An antibody Fv against a DUF721 domain-containing protein

An arginine on a helix is the most distinctive residue of this site on a DUF721 domain-containing protein from Actinomycetota. Its long stem offers a surface for nonpolar contact, while its charged tip can pair with acidic side chains. Around it lie hydrophobic and charged helical residues, flanked by loops bearing a proline and a tryptophan.

Target sequence: MKKQKGPERINIEENSLGINFKKSEQIKNYFNKSSYPWKNDIVTGPLVNNVFIIYVNSKRLQDVIELESLKIINNIEKKLGFSVNSILVQLQNNQQK

Starting antibody: VH: QVQLLESGAELARPGASVKLSCKASGYTFTSYTMQWVRQRPGQGLEWIGAIYPGSGSTRYSQKFKGKATLTADTSSSTASMQLSSLASEDSAVYYCARYEPFELYWGQGTSVTVSS VL: DIQMTQSPSSLSASLGGKVTITCKANQDIEHYVAWYQHKPGKGPRLLIYYARLLESGISSRFSGSGSGRDYSFSISNLEPEDAATYYCLQYLSSRLTFGGGTKLEIK

In silico complex, binder last:
Amino acid sequence: MKKQKGPERINIEENSLGINFKKSEQIKNYFNKSSYPWKNDIVTGPLVNNVFIIYVNSKRLQDVIELESLKIINNIEKKLGFSVNSILVQLQNNQQK
Amino acid sequence: QVQLLESGAELARPGASVKLSCKASGYTFTSYTMQWVRQRPGQGLEWIGAIYPGSGSTRYSQKFKGKATLTADTSSSTASMQLSSLASEDSAVYYCARYEPFELYWGQGTSVTVSS
Amino acid sequence: DIQMTQSPSSLSASLGGKVTITCKANQDIEHYVAWYQHKPGKGPRLLIYYARLLESGISSRFSGSGSGRDYSFSISNLEPEDAATYYCLQYLSSRLTFGGGTKLEIK
């Protein structure tokens, strides 16, 4: 008889859109406790199909996070014990005119 | 466009206090820290401290703890710094600056002269 | 607090030349250093951020490099408008610190 391995546990933590709410909250808390000088200049989004979304209001910050994305992913995996495929940094235009 | 309008020049006697203001416009005041920096004549830039207007959270250089007090009024988009127990070494130009990673957007500066 | 030791404190150079200014931190600051130009009567102007990234609208005559504790900033093909005081700023910590500044004069 074949043993069912872990896929059902993984599916329990995700909705039908591929959002992993538990891992999303863990990554949010990781950034809140981090020493990144920009940790308060971002809004963390969800982990969707292992892509973590970060929202920023600054092109400079978008560029720096994208440049550091592999390092950030390695730090997340080391600290939290699960993989992240990539970080998607989305620039939000909150300019007042 | 980001604009920081600082209050006018101050002349004070030793031991007095002054309150400098910095009125912000052209951005969401509560979303960015406001930094305070001074420059004494012939000297470099010295960081005094910062305030996050959204929460009122402050940080101070160790040198300026007890000297400077930072506040923010979100209804008027105005950050303020009170300097207490003024001495001659406090004569300087004082700047407010909005921090946006990784740039400071500076006001025009406020001159404070402490005459003994 | 993070200390930034900037050198030299002043220098004089000829038009068309090149100058290099250094900042040394008392700890690893992970490229979180910016370089500013400050002219009398104006607020400081950002030139370089994240040690080596050129700010939008700034001439490529300005450059930055370095890692760990040791950072450098250079101006090539010096122009009269480059006469100013230059500062490094660390922003790894929210308790910002400036280098002591370098006053550049153009002969």
């Amino acid at each position: 008889m074949k043993k069912q391995k872990g896929p059902e546990r993984i599916n329990i933590e995700e909705n039908s859109l591929g959002i992993n709410f538990k891992k999303s909250e863990q990554i949010k808390n990781y950034f809140n406790k981090s020493s990144y000088p920009w940790k308060n200049d971002i809004v963390t989004g969800p982990l969707v199909n292992n892509v973590f979304i970060i929202y920023v209001n600054s092109k400079r910050l978008q560029d720096v996070i994208e440049l550091e994305s592999l390092k950030i992913i390695n730090n997340i995996e080391k600290k939290l014990g699960f993989s992240v495929n990539s970080i998607l940094v989305q620039l939000q235009n909150n300019q007042q005119k | 466009q980001v604009q920081l309008l600082e209050s006018g020049a101050e002349l004070a006697r030793p031991g007095a206090s002054v309150k400098l203001s910095c009125k912000a416009s052209g951005y969401t005041f509560t979303s960015y820290t406001m930094q305070w920096v001074r420059q004494r004549p012939g000297q470099g830039l010295e960081w005094i401290g910062a305030i996050y207007p959204g929460s009122g959270s402050t940080r101070y250089s160790q040198k300026f703890k007890g000297k400077a007090t930072l506040t923010a009024d979100t209804s008027s988009s105005t950050a303020s710094m009170q300097l207490s127990s003024l001495a001659s070494e406090d004569s300087a130009v004082y700047y407010c600056a909005r921090y946006e990673p990784f740039e400071l957007y500076w006001g025009q500066g406020t001159s404070v002269t402490v005459s003994s | 607090d993070i200390q930034m030791t900037q050198s030299p404190s002043s220098l004089s150079a000829s038009l068309g030349g090149k100058v290099t200014i250094t900042c040394k931190a008392n700890q690893d600051i992970e490229h979180y250093v910016a370089w500013y130009q400050h002219k009398p009567g104006k607020g400081p102007r950002l030139l370089i951020y994240y040690a080596r990234l050129l700010e939008s609208g700034i001439s490529s005559r300005f450059s930055g490099s370095g890692s760990g504790r040791d950072y450098s900033f250079s101006i090539s093909n010096l122009e009269p408008e480059d006469a100013a005081t230059y500062y490094c700023l660390q922003y790894l910590s929210s308790r910002l610190t400036f280098g002591g500044g370098t006053k550049l004069e153009i002969k």

All structures and outcomes here are computed, not measured, and come from evaluating the interface of modelled complexes. Numbering is sequential along each chain. Antibody residues are marked HC (heavy chain) or LC (light chain), and unmarked residues are the target's.

Initially, the arginine, R60, forms salt bridges with HC E103 and LC E55. HC F102, LC Y49 and LC Y50 cover neighbouring V64, while LC Y32 lies against the loop at P37 and W38. This design is the first baseline, and each candidate is compared with the best design so far.

The first candidate combines Y to R at HC position 27, F to T at HC position 102 and Y to S at LC position 32. It is predicted to diminish binding greatly, and no reliable complex emerges. HC F102 originally covers R60, L61 and V64, and LC Y32 hydrogen bonds to W38 and E68. Small polar side chains probably cannot replace these rings, although the mutations are not separated here.

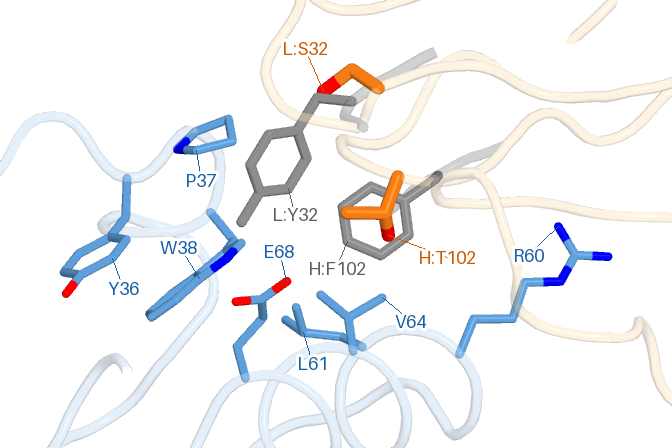
F to T at HC position 102 and Y to S at LC position 32 near R60, V64, P37 and W38, with old side chains gray, new ones orange and target residues blue. In every panel, a dashed line is a polar contact in that particular model; the text goes by what most predictions agree on, which may be fewer bonds.

Y to A at LC position 50 is predicted to diminish binding sharply. The tyrosine lies across V64 and L67 and hydrogen bonds to E68, suiting both the nonpolar and acidic parts of the helix. A methyl group can do little of this, which may explain why the antibody can no longer be placed with confidence.

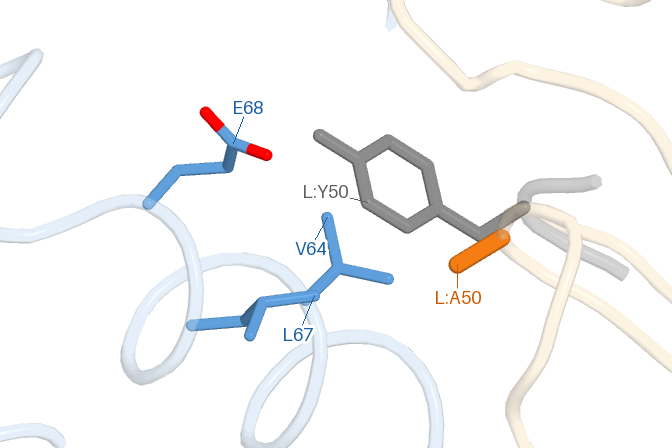
Y to A at LC position 50, with V64, L67 and E68.

Next come F to Y at HC position 102, Y to R at LC position 32 and Y to H at LC position 49. Together they are predicted to diminish binding severely, leaving the binding mode uncertain. The original rings touch R60 and V64 or, for LC Y32, P37 and W38. All three replacements are more polar, but their individual effects are unresolved.

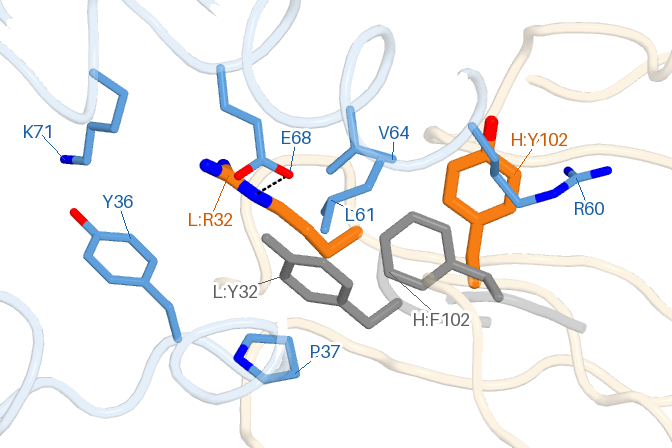
F to Y at HC position 102 and Y to R at LC position 32, with P37, R60, V64 and E68.

With G to N at HC position 26, Y to D at HC position 27 and Y to F at LC position 32, the prediction is greatly diminished binding. No dependable complex is found. Phenylalanine lacks the hydroxyl that suits LC Y32 to hydrogen bonding with W38 and E68. The HC positions have no stable target contact, but altering them could disturb their own loop.

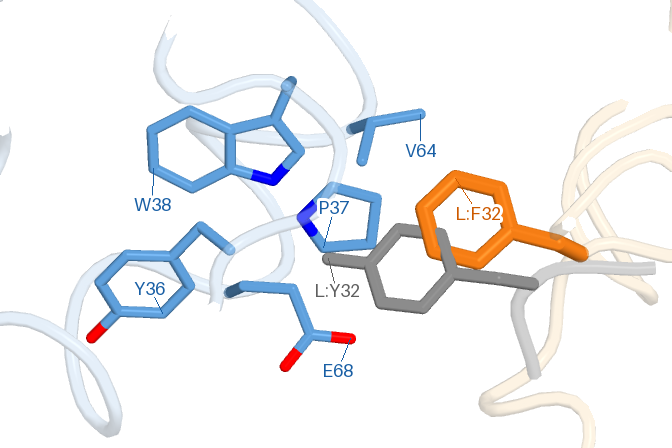
Y to F at LC position 32, with P37, W38 and E68.

A candidate carrying Y to S at HC position 32, Y to D at LC position 49 and L to I at LC position 92 is predicted to diminish binding steeply. Its placement is unresolved. HC Y32 originally grazes N57, and LC L92 rests on P37. A plausible culprit is the aspartate, which removes a ring from R60 and V64 and puts negative charge near D63.

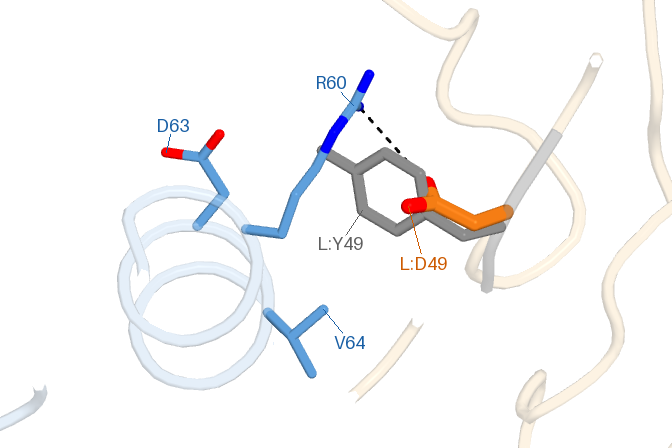
Y to D at LC position 49, with R60, D63 and V64.

Y to R at HC position 27, by itself, is predicted to leave binding essentially unchanged. The arginine reaches Q96 near the target's C terminus, where the tyrosine has no lasting contact, but gains no evident advantage. The baseline stays, and the first candidate's loss now points toward its other mutations.

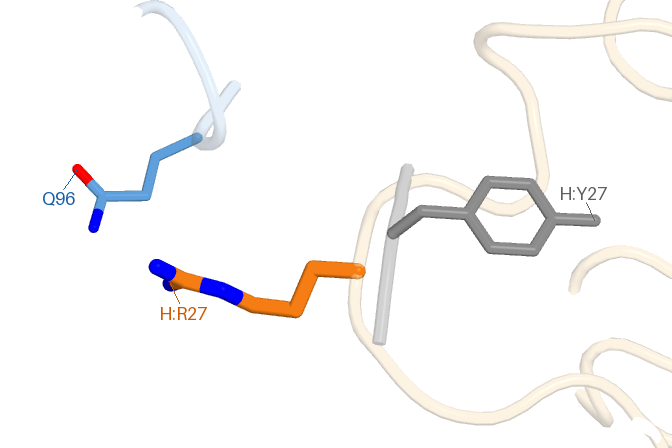
Y to R at HC position 27 beside Q96, with the old antibody overlaid on the new pose.

Y to S at LC position 91 is predicted to boost binding, and becomes part of the baseline. Both side chains only brush P37, so direct contacts do not explain the gain. Removing a bulky ring may let the surrounding loops settle better against the target.

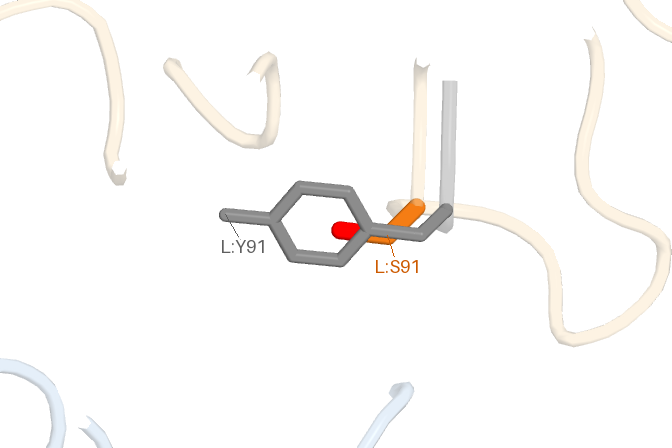
Y to S at LC position 91, with no target residue close enough to draw.

Combining S to T at HC position 31, Y to L at LC position 50 and L to I at LC position 92 is predicted to diminish binding substantially. The threonine gains contact with N57, HC Y32 hydrogen bonds to that residue's backbone, and LC position 92 still just skims P37. The leucine, however, keeps only V64, giving up L67 and the bond to E68. As with alanine, losing the tyrosine's reach and hydroxyl is the likely cost.

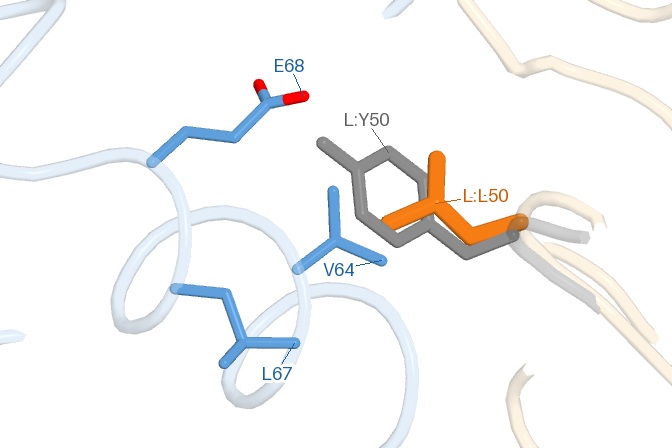
Y to L at LC position 50, with V64, L67 and E68.

For S to G at LC position 91, the prediction is diminished binding. The faint contact with P37 persists, but HC P101 loses its backbone hydrogen bond to S58. Glycine may leave the loops too flexible, suggesting a limit to how small this residue should be.

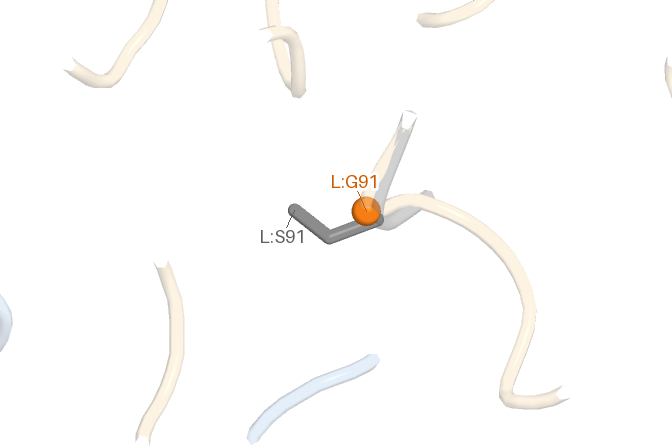
S to G at LC position 91, with no target residue in drawing range.

L to N at LC position 53 is predicted to diminish binding. The leucine rests against L67, whereas asparagine only grazes L67 and D63, and LC Y49 loses contact with V64. A polar amide appears to be a poor substitute at this hydrophobic edge.

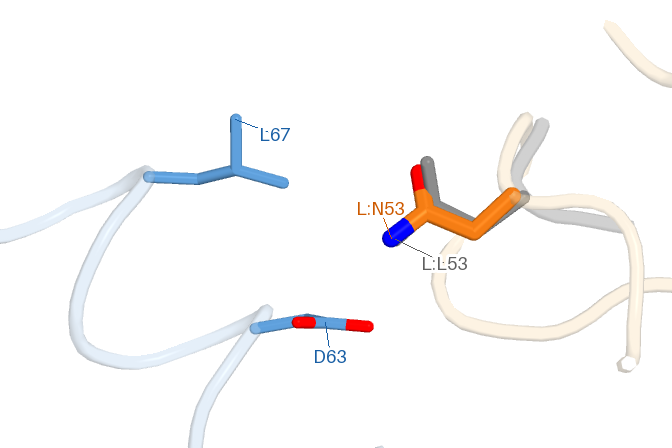
L to N at LC position 53, with D63 and L67.

The mutation P to R at HC position 101 is predicted to diminish binding. Proline sits against D41 and hydrogen bonds through its backbone to S58. Arginine forms a salt bridge with D41, bonds to the backbone of P37 and touches W38 and L61, but the S58 bond disappears, as does the contact of HC E100 with S58. The added contacts apparently cannot repay the loss of a loop shape held by proline.

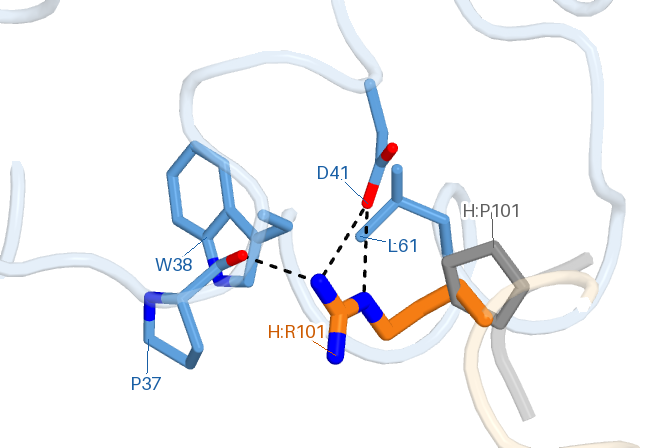
P to R at HC position 101, with P37, W38, D41 and L61.

E to T at HC position 100, Y to D at LC position 49 and S to M at LC position 91 are together predicted to diminish binding heavily. No credible complex results. In the baseline, HC E100 touches S58, and LC Y49 covers R60 and V64 while hydrogen bonding to D63. Aspartate could repel D63 and methionine could restore crowding, but neither is tested alone.

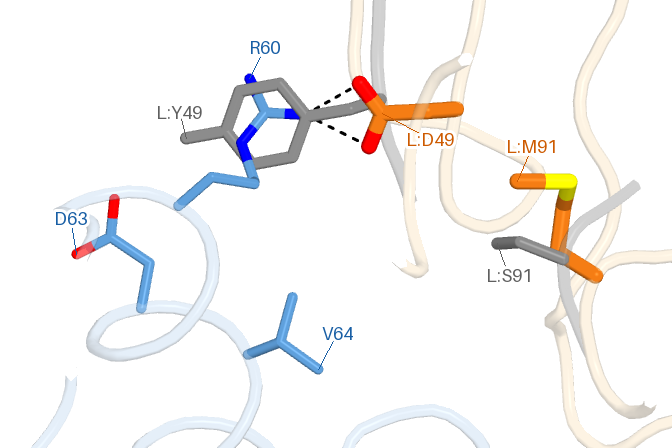
Y to D at LC position 49 and S to M at LC position 91, with R60, D63 and V64.

Greatly diminished binding is predicted for P to D at HC position 101 with Y to N at LC position 50 and R to S at LC position 52. The aspartate hydrogen bonds to S58 and, through its backbone, to R60, but brings like charge close to D41. The asparagine retains V64 without L67 or E68, and LC position 52 remains marginal to L67. Repulsion and the two missing rings probably outweigh the new contacts of LC L53 with D63 and V64.

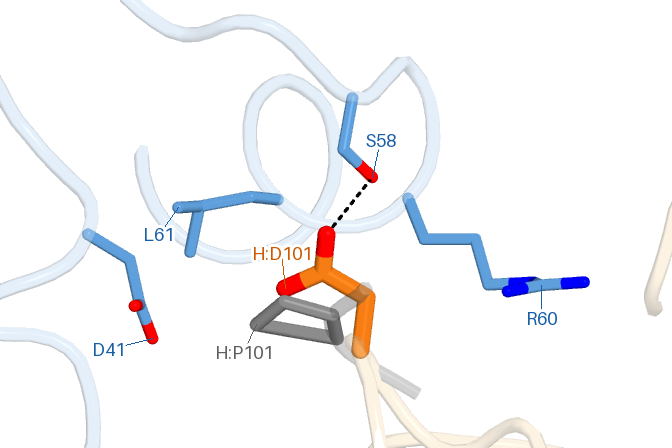
P to D at HC position 101, with D41, S58, R60 and L61.

Another candidate changes only the LC, with Y to E at position 49, Y to Q at position 50 and R to I at position 52. It is predicted to diminish binding drastically, and its position on the target is uncertain. Both tyrosines over V64 give way to flexible polar chains, and the trio adds net negative charge near D63 and E68. Either effect could contribute.

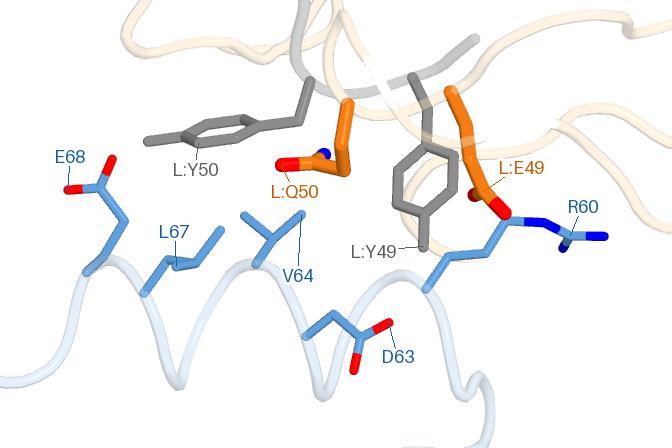
Y to E at LC position 49 and Y to Q at LC position 50, overlaid on the baseline pose beside R60, D63, V64, L67 and E68.

P to K at HC position 101 is predicted to diminish binding by a wide margin. Lysine touches D41 and S58 and hydrogen bonds to N57, but forms no salt bridge. As with arginine, the backbone bond to S58 and the contact of HC E100 with S58 are lost. Proline's rigidity seems to matter more than a charge complementary to D41.

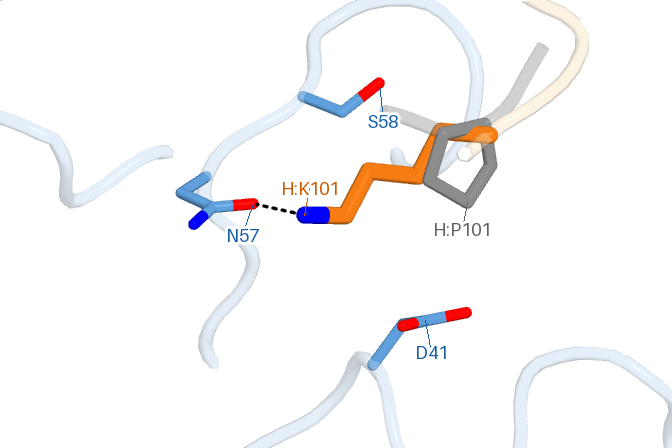
P to K at HC position 101, with D41, N57 and S58.

On its own, F to Y at HC position 102 is predicted to boost binding, and the baseline adopts it. The ring keeps V64 but leaves R60, and the hydroxyl has no identified target partner. Meanwhile, HC E100 trades its S58 contact for a backbone hydrogen bond to R60, HC Y32 meets N57 and HC Y52 meets N40, although HC E103 loses its close fit against R60. The gain may come from this reseating. The third candidate also carried this mutation, so its loss more likely reflects its LC changes.

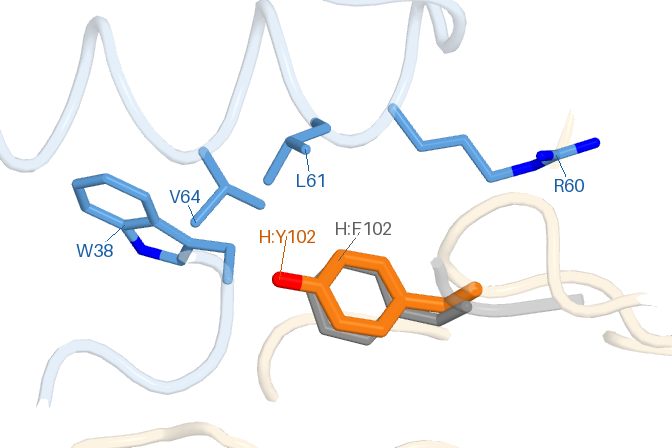
F to Y at HC position 102, with W38, R60, L61 and V64.

S to D at HC position 31, L to R at LC position 92 and L to W at LC position 96 are jointly predicted to boost binding. All three enter the baseline. The arginine hydrogen bonds to the backbone of S35, which the leucine only brushes. HC position 31 loses its backbone bond to N57, HC Y52 leaves N40, and LC position 96 has no stable target contact before or after. The S35 bond is a plausible source of the gain, but no mutation can take sole credit.

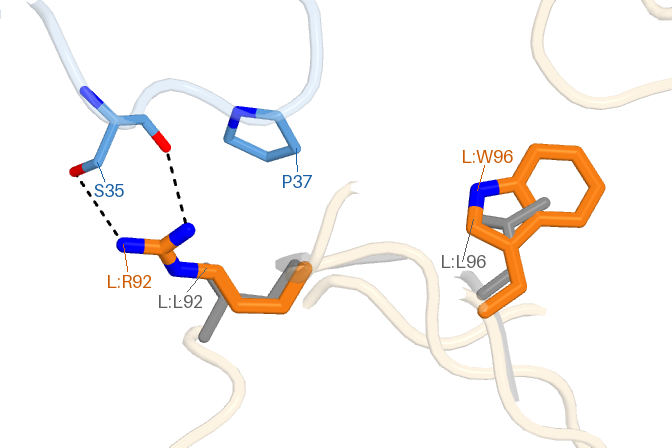
L to R at LC position 92 and L to W at LC position 96, with S35 and P37.

S to Y at LC position 91 restores the starting residue and is predicted to diminish binding strongly. Either residue only skims P37. HC Y102 gains contact with R60 and L61, while LC Y32 loses V64. These shifts hardly explain so large an effect, but crowding within the antibody, perhaps worsened by LC W96, would fit the earlier result at this position.

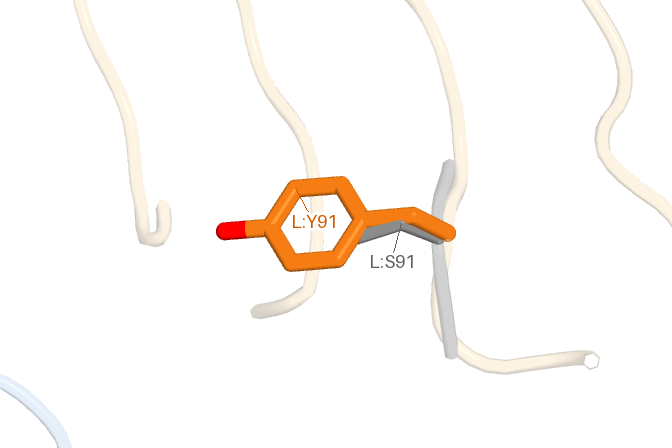
S to Y at LC position 91, with no target residue near enough to show.

The best design carries D31 and Y102 in the HC and S91, R92 and W96 in the LC. Its interface is modelled with confidence, and it is predicted to bind far better than the starting antibody.

Final antibody: VH: QVQLLESGAELARPGASVKLSCKASGYTFTDYTMQWVRQRPGQGLEWIGAIYPGSGSTRYSQKFKGKATLTADTSSSTASMQLSSLASEDSAVYYCARYEPYELYWGQGTSVTVSS VL: DIQMTQSPSSLSASLGGKVTITCKANQDIEHYVAWYQHKPGKGPRLLIYYARLLESGISSRFSGSGSGRDYSFSISNLEPEDAATYYCLQSRSSRWTFGGGTKLEIK

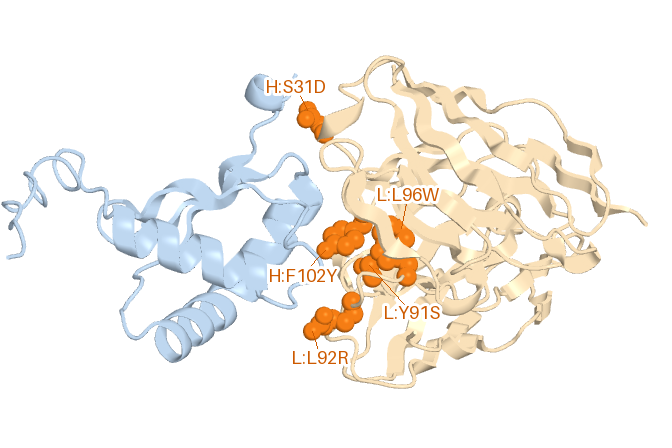
The final complex, with the target pale blue, the antibody pale orange and side chains that differ from the start shown as orange spheres.

Against this target, the predictions favor acidic partners for R60, supplied by HC E100 and LC E55, and tyrosines around V64. LC Y50 has the clearest support, spanning V64 and L67 while bonding to E68, and HC position 102 does better with tyrosine than phenylalanine. LC Y49 bonds to D63 and LC Y32 to W38, and both appear worth keeping, although they are only replaced in combinations. At the edges, the favored design sets hydrophobic LC L53 against L67, pairs LC E30 with K71 and reaches the backbone of S35 with LC R92.

The predictions also favor proline at HC position 101, where the backbone bonds to S58 and R60, and serine over tyrosine or glycine at LC position 91. They argue against shrinking the interface rings, placing acids beside D41 or D63, and trading the proline for a long charged side chain, even one that makes more contacts.